# Mutating a nanobody against a DsrE family protein

The target was a DsrE family protein from an unclassified Allobranchiibius.

Target sequence: MRIPDDQDPSVVMHLPDQTTLAAGLLSATNMRRELGQETVIEIVVQGAAVRHLCNDSDLSSTIKKTLLHGCTVAACGNSLRAQNLDPQLLIDGINVVPSAVAYVAQRQWRGAAYVRL

Starting nanobody, numbered sequentially like the target: EVQLVESGGGLVQAGGSLGLSCSASGLNVKNFWNGWYRQAPGKQREFVARIQPNGITLYADTVKGRFTISRDNAKNTVYLQMNSLKPEDTAVYYCSSQDLFGRRYWGQGTLVTVSS

Folding the sequences together gives this model.
Amino acid sequence: MRIPDDQDPSVVMHLPDQTTLAAGLLSATNMRRELGQETVIEIVVQGAAVRHLCNDSDLSSTIKKTLLHGCTVAACGNSLRAQNLDPQLLIDGINVVPSAVAYVAQRQWRGAAYVRL
Amino acid sequence: EVQLVESGGGLVQAGGSLGLSCSASGLNVKNFWNGWYRQAPGKQREFVARIQPNGITLYADTVKGRFTISRDNAKNTVYLQMNSLKPEDTAVYYCSSQDLFGRRYWGQGTLVTVSS
């Protein structure tokens, strides 16, 4: 007997630099629309791009909309430390993971589709 | 050992309301994806509702506006309030939690029967 395969469909969108961050946020919103409410959509941000996840970012309203559309956003903890950024400055609702690449690998091991822009 | 225990199922007339609870042990519901799923006889299990680590809730179109998922982190419990129930809502309801590594845990289910 097979263990039930009713895991939620999952996507991890990996944004390793700031040049695609705005496009990635819009793409996640499109992904929600096309893939439906049951899909887990996670955005993982690393590198200098984590600076744009703070409350004073020009992208703050876009990030908040992305969160409200039911996507999650994770900031790389190693990247925050490298950027000397206090996690308390992050937009409310953003999670911190210790290492973005390790997190992305672990999610893929559990069946998440990998998307990178 | 992770354990998820649903309660609150029962028989209710169409148009009525019922509240389900899911008590968790061996994990903290805070910062996890917590959801409700249901399975009617002869059908595949389907997504009902999810509350995400950031507190945002998502609902299947068939229940949106009638059902509300919520979470009490202090009690380590997830709830599903079901209003305006229809016979089509008759199913075994399962709670589920997904951890930060993508592992999913399931409860044993609680039966909800909606009579016309």

All structures and outcomes described here came from computation, and none from experiment.

## 1. Nanobody positions 33 and 54

Valine in place of Trp33 (CDR1) came with leucine in place of Asn54 (CDR2). The tryptophan had rested on the target's Val40, Glu42 and Thr72, and the asparagine on its Gly93.

The swap gave a much weaker predicted binder, so the starting sequence remained the working design, the best so far. Leu54 reached the target's Asp92 as well as Gly93, but Val33 made no lasting contact. Valine may have suited this partly polar patch poorly.

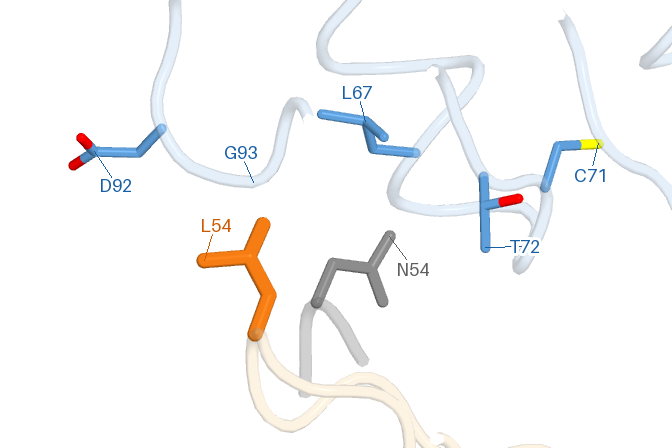
Leucine (orange) in place of Asn54 (gray), with target residues including Asp92 and Gly93 in blue. The close-ups each come from a single predicted structure, whose polar contacts are dashed; some don't hold up in repeat predictions, and the text doesn't count them.

## 2. Nanobody positions 50 and 103

This trial put serine in place of Arg50 (CDR2) and asparagine in place of Arg103 (CDR3). Arg50 had formed a salt bridge with the target's Asp8 and hydrogen bonds to its Gln37 and Glu38 backbone. Arg103 had lain against the target's like-charged Arg110.

The variant was expected to bind far less tightly and could not be placed reliably on the target. Serine, short and neutral, probably could not replace arginine's links.

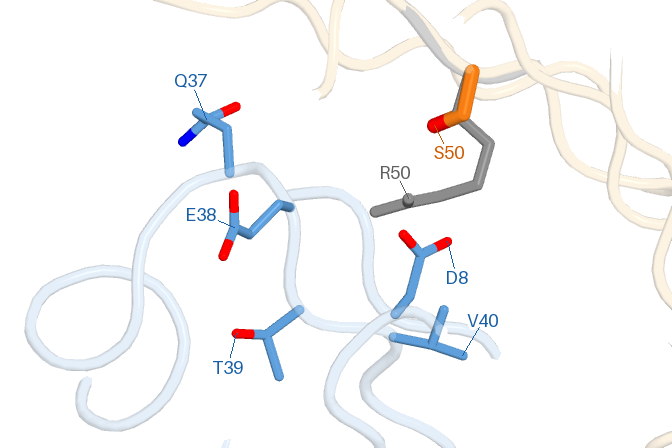
Serine in place of Arg50, overlaid on the working design's pose near the target's Asp8, Gln37 and Glu38.

## 3. Nanobody positions 58 and 101

Tryptophan in place of Leu58 (CDR2) accompanied asparagine in place of Phe101 (CDR3). The leucine had touched the target's Arg32 and Gly70, and the phenylalanine its Gln106.

The predicted effect was a sharp reduction in binding. No dependable pose emerged; crowding at 58 or lost nonpolar contact at 101 could have been responsible.

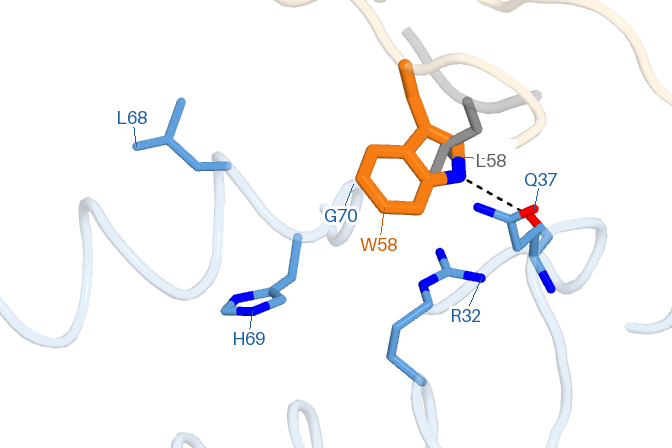
Tryptophan in place of Leu58, near the target's Arg32 and Gly70.

## 4. Nanobody positions 50 and 103

Next came tyrosine in place of Arg50, the partner of the target's Asp8, and glutamate in place of Arg103, the neighbor of its Arg110.

With both in the sequence, computed affinity was much lower and the pose uncertain. Glutamate should in principle complement the target's Arg110, so suspicion fell on the lost charge at 50.

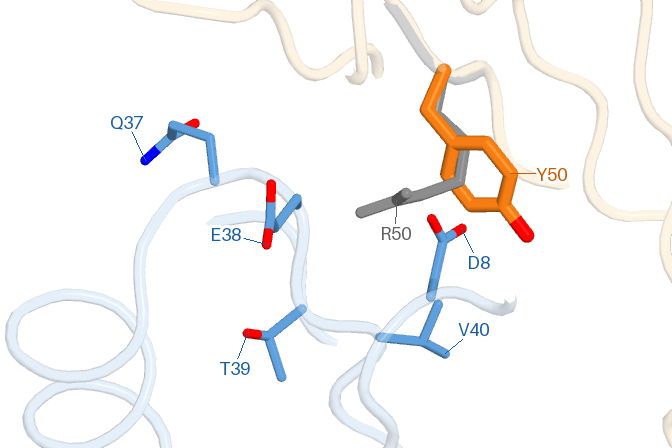
Tyrosine in place of Arg50, overlaid on the working design's pose near the target's Asp8 and Glu38.

## 5. Nanobody positions 59, 100, 103 and 104

The mutations were histidine in place of Tyr59, asparagine in place of Leu100, histidine in place of Arg103 and isoleucine in place of Arg104. Tyr59 had grazed the target's Gln37, and Leu100 its Tyr103 and Arg107. Arg103 had adjoined the target's Arg110, while Arg104, in CDR3, had formed another salt bridge to its Asp8.

The modelled grip was far looser, with no clear placement. Isoleucine cannot form that bridge, one plausible cause among several.

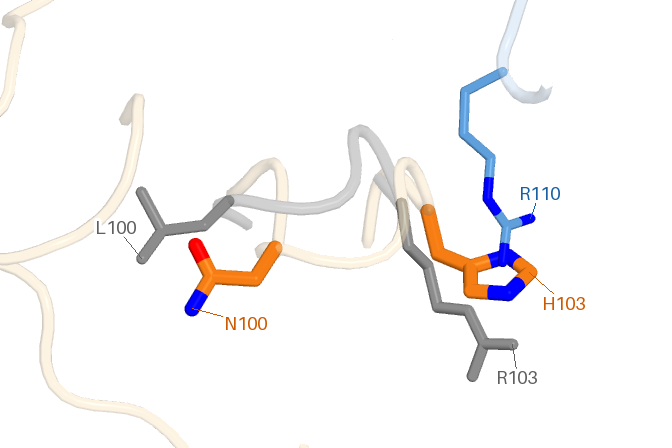
Asparagine in place of Leu100 and histidine in place of Arg103, overlaid on the working design's pose with the target's Arg110.

## 6. Nanobody positions 50, 53, 54 and 101

This variant had serine in place of Arg50, valine in place of Pro53, serine in place of Asn54 and tyrosine in place of Phe101. The old residues had, respectively, paired with the target's Asp8, brushed its Asn95, and contacted its Gly93 and Gln106.

The nanobody ended up a much weaker predicted binder, without a trustworthy pose. Losing Arg50 again may have masked anything the other mutations did.

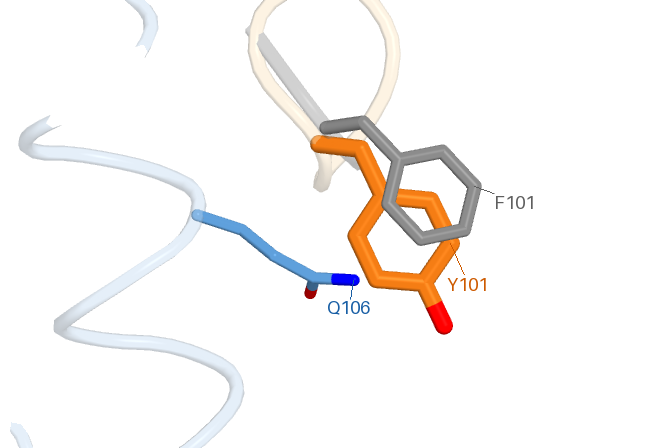
Tyrosine in place of Phe101, overlaid on the working design's pose beside the target's Gln106.

## 7. Nanobody positions 58 and 104

Alanine in place of Leu58 was paired with tryptophan in place of Arg104. Leu58 had covered the target's Arg32 and Gly70, and Arg104 had bridged to its Asp8.

This variant was expected to bind far less tightly, and its position was unresolved. Alanine offers little packing surface and tryptophan no charge, so either could have hurt.

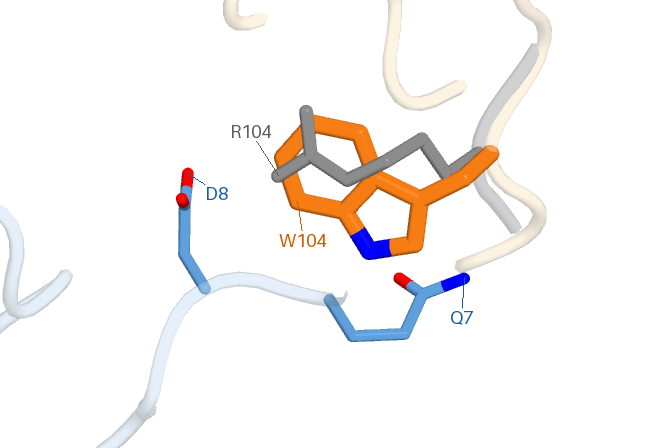
Tryptophan in place of Arg104, overlaid on the working design's pose near the target's Gln7 and Asp8.

## 8. Nanobody positions 50 and 102

Here alanine stood in place of Arg50, a partner of the target's Asp8, and phenylalanine in place of Gly102, which had skimmed its Gln7, Arg107 and Arg110.

The computed effect was a steep drop in binding, with no settled pose. Besides the missing salt bridge, a bulky ring may have fitted poorly where CDR3 had no side chain.

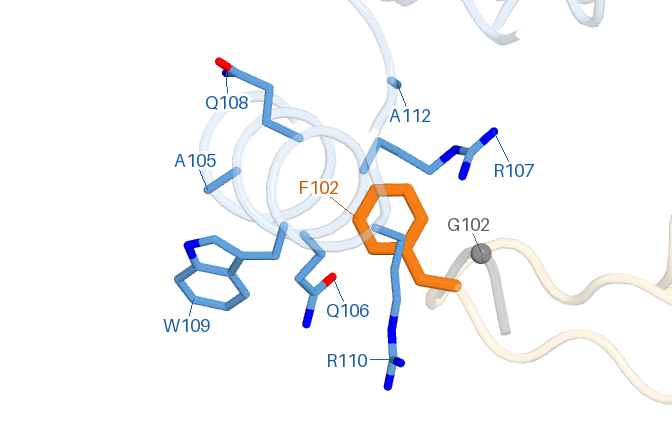
Phenylalanine in place of Gly102, overlaid on the working design's pose near the target's Arg107 and Arg110.

## 9. Nanobody positions 50 and 101

Lysine in place of Arg50 came with serine in place of Phe101. The arginine had engaged the target's Asp8, Gln37 and Glu38, and the phenylalanine its Gln106.

Once these were in, predicted affinity was much lower. Lys50 kept the Asp8 bridge and the Glu38 backbone bond, but lost the Gln37 bond and the packing on Glu38. Ser101 only brushed the target's Gln106, Arg107 and Arg110. Either charge alone was insufficient at 50, or 101 needed a larger side chain, or both.

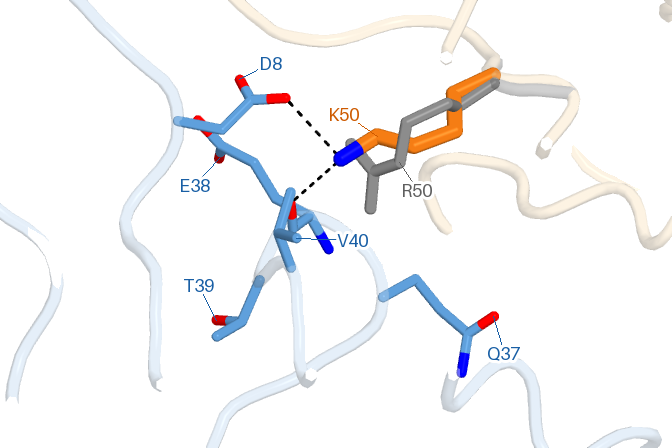
Lysine in place of Arg50, with the target's Asp8, Gln37 and Glu38.

## 10. Nanobody positions 58 and 100

This trial put phenylalanine in place of Leu58, which had met the target's Arg32 and Gly70, and methionine in place of Leu100, which had grazed its Tyr103 and Arg107.

The predicted grip was far looser and the pose doubtful. Both side chains stayed hydrophobic, which suggested that shape mattered.

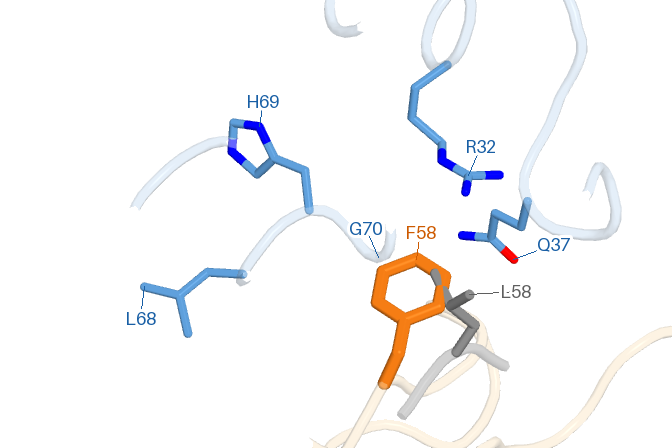
Phenylalanine in place of Leu58, near the target's Arg32, Gln37 and Gly70.

## 11. Nanobody positions 50 and 56

Histidine in place of Arg50 accompanied serine in place of Ile56 (CDR2). Arg50 had paired with the target's Asp8, and Ile56 had leaned on its Leu68.

The swap left a much weaker predicted binder that could not be positioned with confidence. Histidine is shorter than arginine and mostly neutral, and serine is a poor partner for leucine, so both contacts may have suffered.

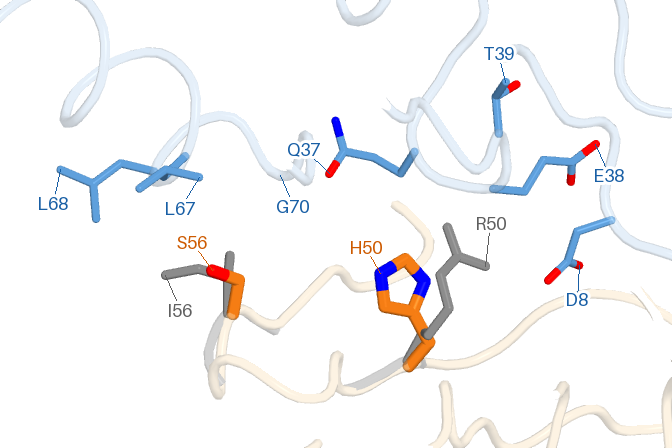
Histidine in place of Arg50 and serine in place of Ile56, overlaid on the working design's pose near the target's Asp8 and Leu68.

## 12. Nanobody positions 50, 54, 100 and 102

The variant carried asparagine in place of Arg50, leucine in place of Asn54, methionine in place of Leu100 and tyrosine in place of Gly102. Arg50 had bridged to the target's Asp8 and Asn54 had touched its Gly93. The other two had made glancing contacts around its Arg107.

It was expected to bind far less tightly, and no reliable pose appeared. The missing Arg50 was again a likely contributor.

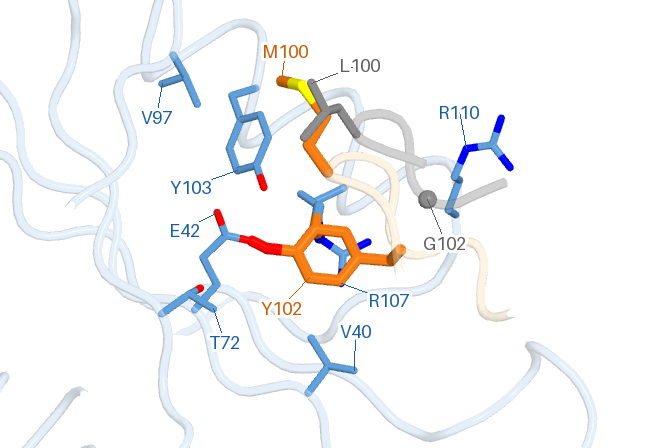
Tyrosine in place of Gly102 and methionine in place of Leu100, near the target's Tyr103, Arg107 and Arg110.

## 13. Nanobody positions 56 and 104

Valine in place of Ile56 came with lysine in place of Arg104. The old residues had contacted the target's Leu68 and Asp8, respectively.

The predicted effect was improved binding, and this became the working design. Val56 still met Leu68, and Lys104 still formed the salt bridge. The chemistry was preserved, but the contacts did not explain the gain.

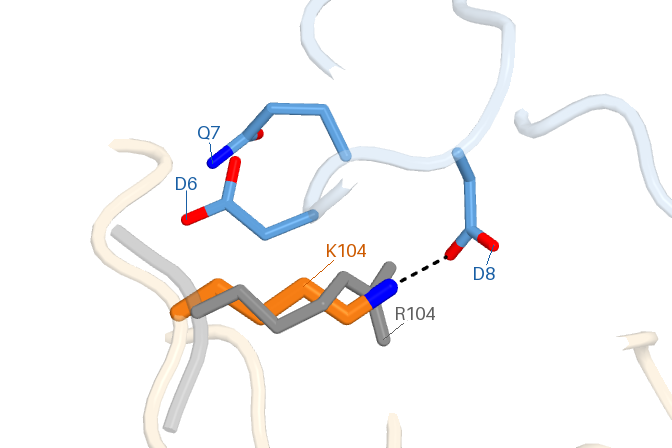
Lysine in place of Arg104, beside the target's Asp6, Gln7 and Asp8.

## 14. Nanobody positions 58 and 104

Next were isoleucine in place of Leu58, then resting on the target's Gly70, and tyrosine in place of Lys104, which had paired with its Asp8.

With these in, computed affinity was much lower than the working design's, and placement was uncertain. Tyrosine removed the positive charge, while isoleucine's earlier branching may have altered the fit.

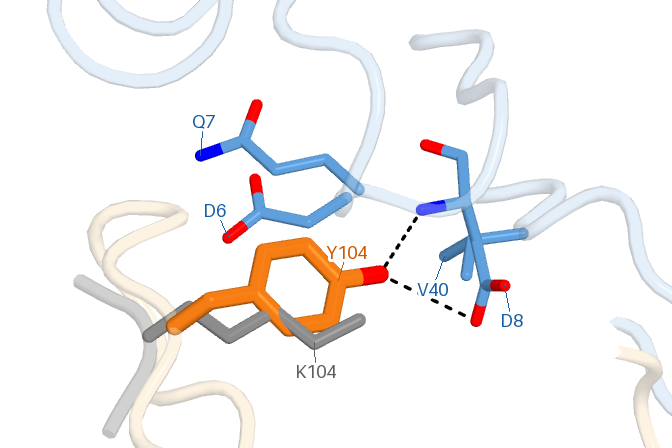
Tyrosine in place of Lys104, near the target's Asp6, Asp8 and Val40.

## 15. Nanobody positions 59 and 104

This trial put methionine in place of Tyr59, which had barely reached the target's Gln37, and glutamate in place of Lys104, a partner of its Asp8.

The modelled grip was far looser, with no convincing pose. Glutamate probably turned attraction to Asp8 into repulsion.

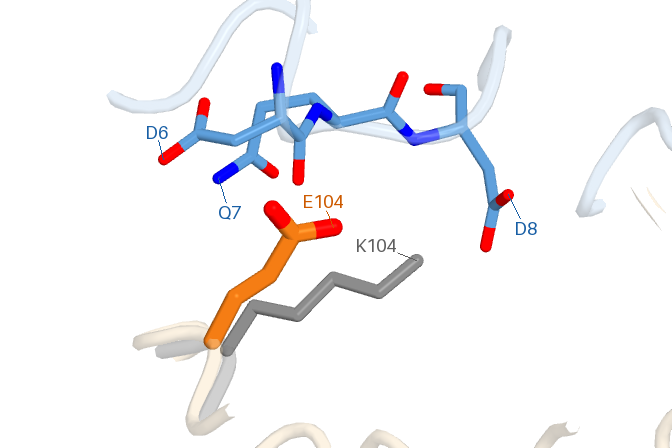
Glutamate in place of Lys104, overlaid on the working design's pose near the target's Asp6 and Asp8.

## 16. Nanobody positions 33 and 54

Glutamine in place of Trp33 accompanied leucine in place of Asn54. Trp33 had covered the target's Val40, Glu42 and Thr72, and Asn54 its Gly93.

The swap produced a stronger predicted binder, and both mutations joined the working design. Gln33 only grazed the target's Val40 and Thr72, while Leu54 spread across its Leu67, Asp92 and Gly93. The nanobody's Leu100 gained packing on the target's Asn95 and Val97, and a backbone hydrogen bond to its Tyr103.

Tryptophan was thus dispensable. Trial 1 also had Leu54, so polar glutamine may have suited position 33 better than valine, although positions 56 and 104 differed too.

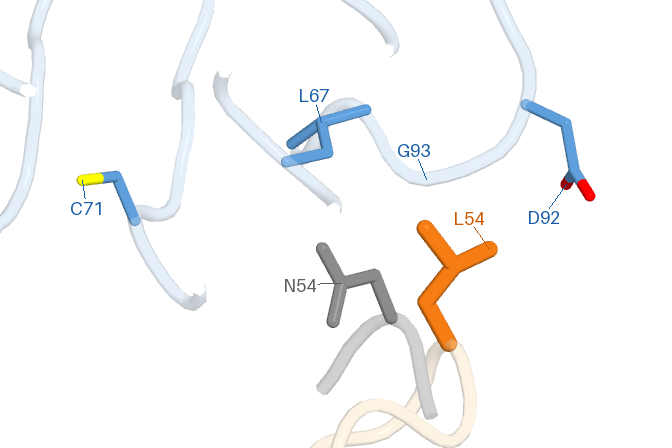
Leucine in place of Asn54, with the target's Leu67, Asp92 and Gly93.

## 17. Nanobody positions 32, 98, 101 and 103

The mutations were tyrosine in place of Phe32 (CDR1) and, in CDR3, arginine in place of Gln98, leucine in place of Phe101 and aspartate in place of Arg103. Phe32 had no steady contact, and Gln98 had brushed the target's Gln7, Asp8, Val40 and Arg107. Phe101 had lain on the target's Tyr103, and Arg103 near its Arg110.

The variant was expected to bind more tightly and became the working design. Tyr32 stayed clear of the target. Arg98 packed on the target's Val40 and formed a salt bridge with its Glu42, despite the like-charged Arg107 nearby. Leu101 settled against the target's helical Tyr103, Gln106 and Arg110, its backbone hydrogen-bonding to Arg107. Asp103 touched the target's Arg2 and formed a salt bridge with its Arg110.

Better charge matching and broader packing probably helped, but no single mutation could be credited.

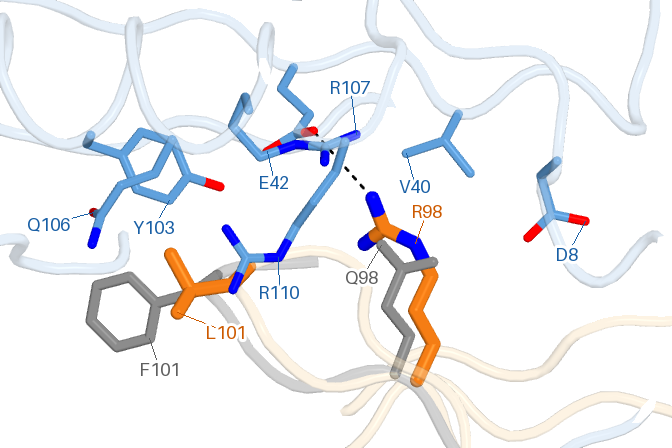
Leucine in place of Phe101 and arginine in place of Gln98, with the target's Val40, Glu42, Tyr103, Gln106, Arg107 and Arg110.

## 18. Nanobody positions 50 and 58

Asparagine in place of Arg50 came with phenylalanine in place of Leu58. Arg50 had engaged the target's Asp8 and Glu38 backbone, and Leu58 its Arg32, Gln37 and Gly70.

The predicted effect was a large loss of binding, with no secure pose. The improved CDR3 apparently could not offset a lost salt bridge and a bulkier residue at 58.

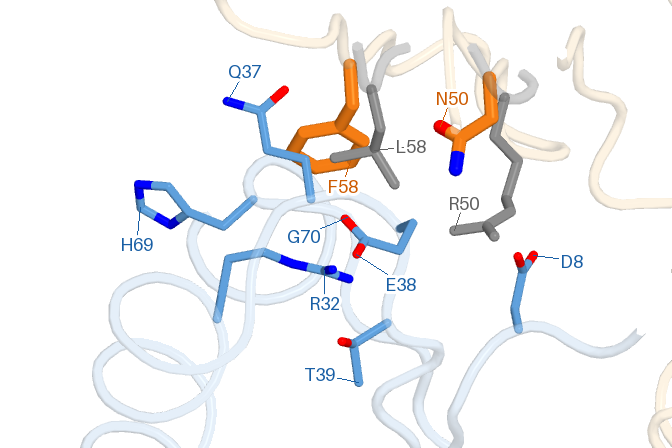
Phenylalanine in place of Leu58 and asparagine in place of Arg50, near the target's Asp8, Arg32, Glu38 and Gly70.

## 19. Nanobody positions 54 and 58

This trial put isoleucine in place of Leu54, which had touched the target's Leu67, Asp92 and Gly93, and tyrosine in place of Leu58, which had touched its Arg32, Gln37 and Gly70.

Once both were in, computed affinity was much lower. Ile54 lost the target's Asp92, Tyr58 lost its Arg32, and the nanobody's Gln52 no longer packed on its Gly70. A new salt bridge from the nanobody's Asp99 to the target's Arg2 apparently did not make up for the poorer CDR2 fit.

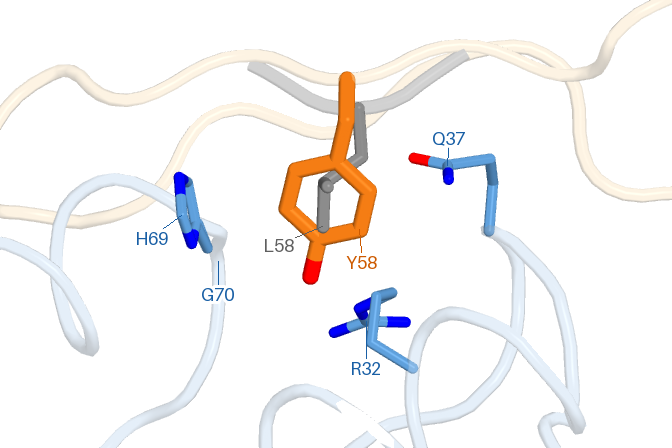
Tyrosine in place of Leu58, near the target's Arg32, Gln37 and Gly70.

## What the predictions favored

The best design came from trial 17 and also carried the mutations of trials 13 and 16. It was predicted to bind far better than the starting nanobody, with a confidently modelled interface.

Final sequence: EVQLVESGGGLVQAGGSLGLSCSASGLNVKNYQNGWYRQAPGKQREFVARIQPLGVTLYADTVKGRFTISRDNAKNTVYLQMNSLKPEDTAVYYCSSRDLLGDKYWGQGTLVTVSS

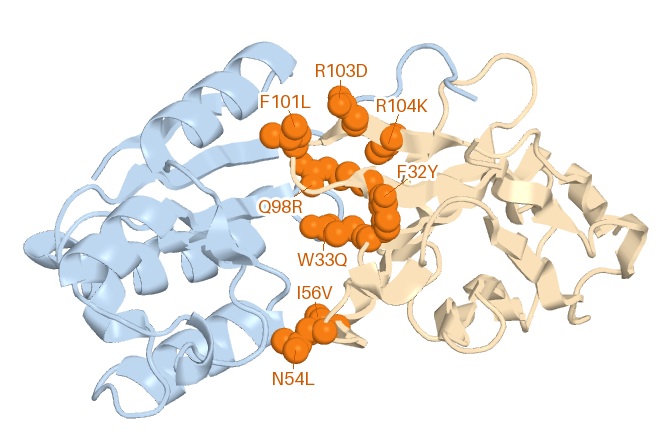
The final complex, with the target pale blue, the nanobody pale orange and the side chains that differ from the start as orange spheres.

Mutations always came in groups, so preferences at single positions remain inferences. The predictions favored positive charges around the target's Asp8, with arginine at nanobody position 50 and lysine or arginine at 104. The framework's Tyr37 added a hydrogen bond there, and its Phe47 packed on the target's Gln37 and Glu38.

In CDR2 they favored moderately sized aliphatic side chains: Leu54 by the target's Leu67 and Gly93, Val56 on its Leu68, and Leu58 between its Arg32 and Gly70. In CDR3 they favored Leu100 and Leu101 against the target's Tyr103 helix, Arg98 opposite its Glu42, and Asp103 opposite its Arg110.

The changes to avoid, by these predictions, were replacing Arg50 or Leu58, putting a neutral or acidic residue at 104, shrinking 56 or 101 to a small polar residue, and putting an aromatic ring in place of Gly102.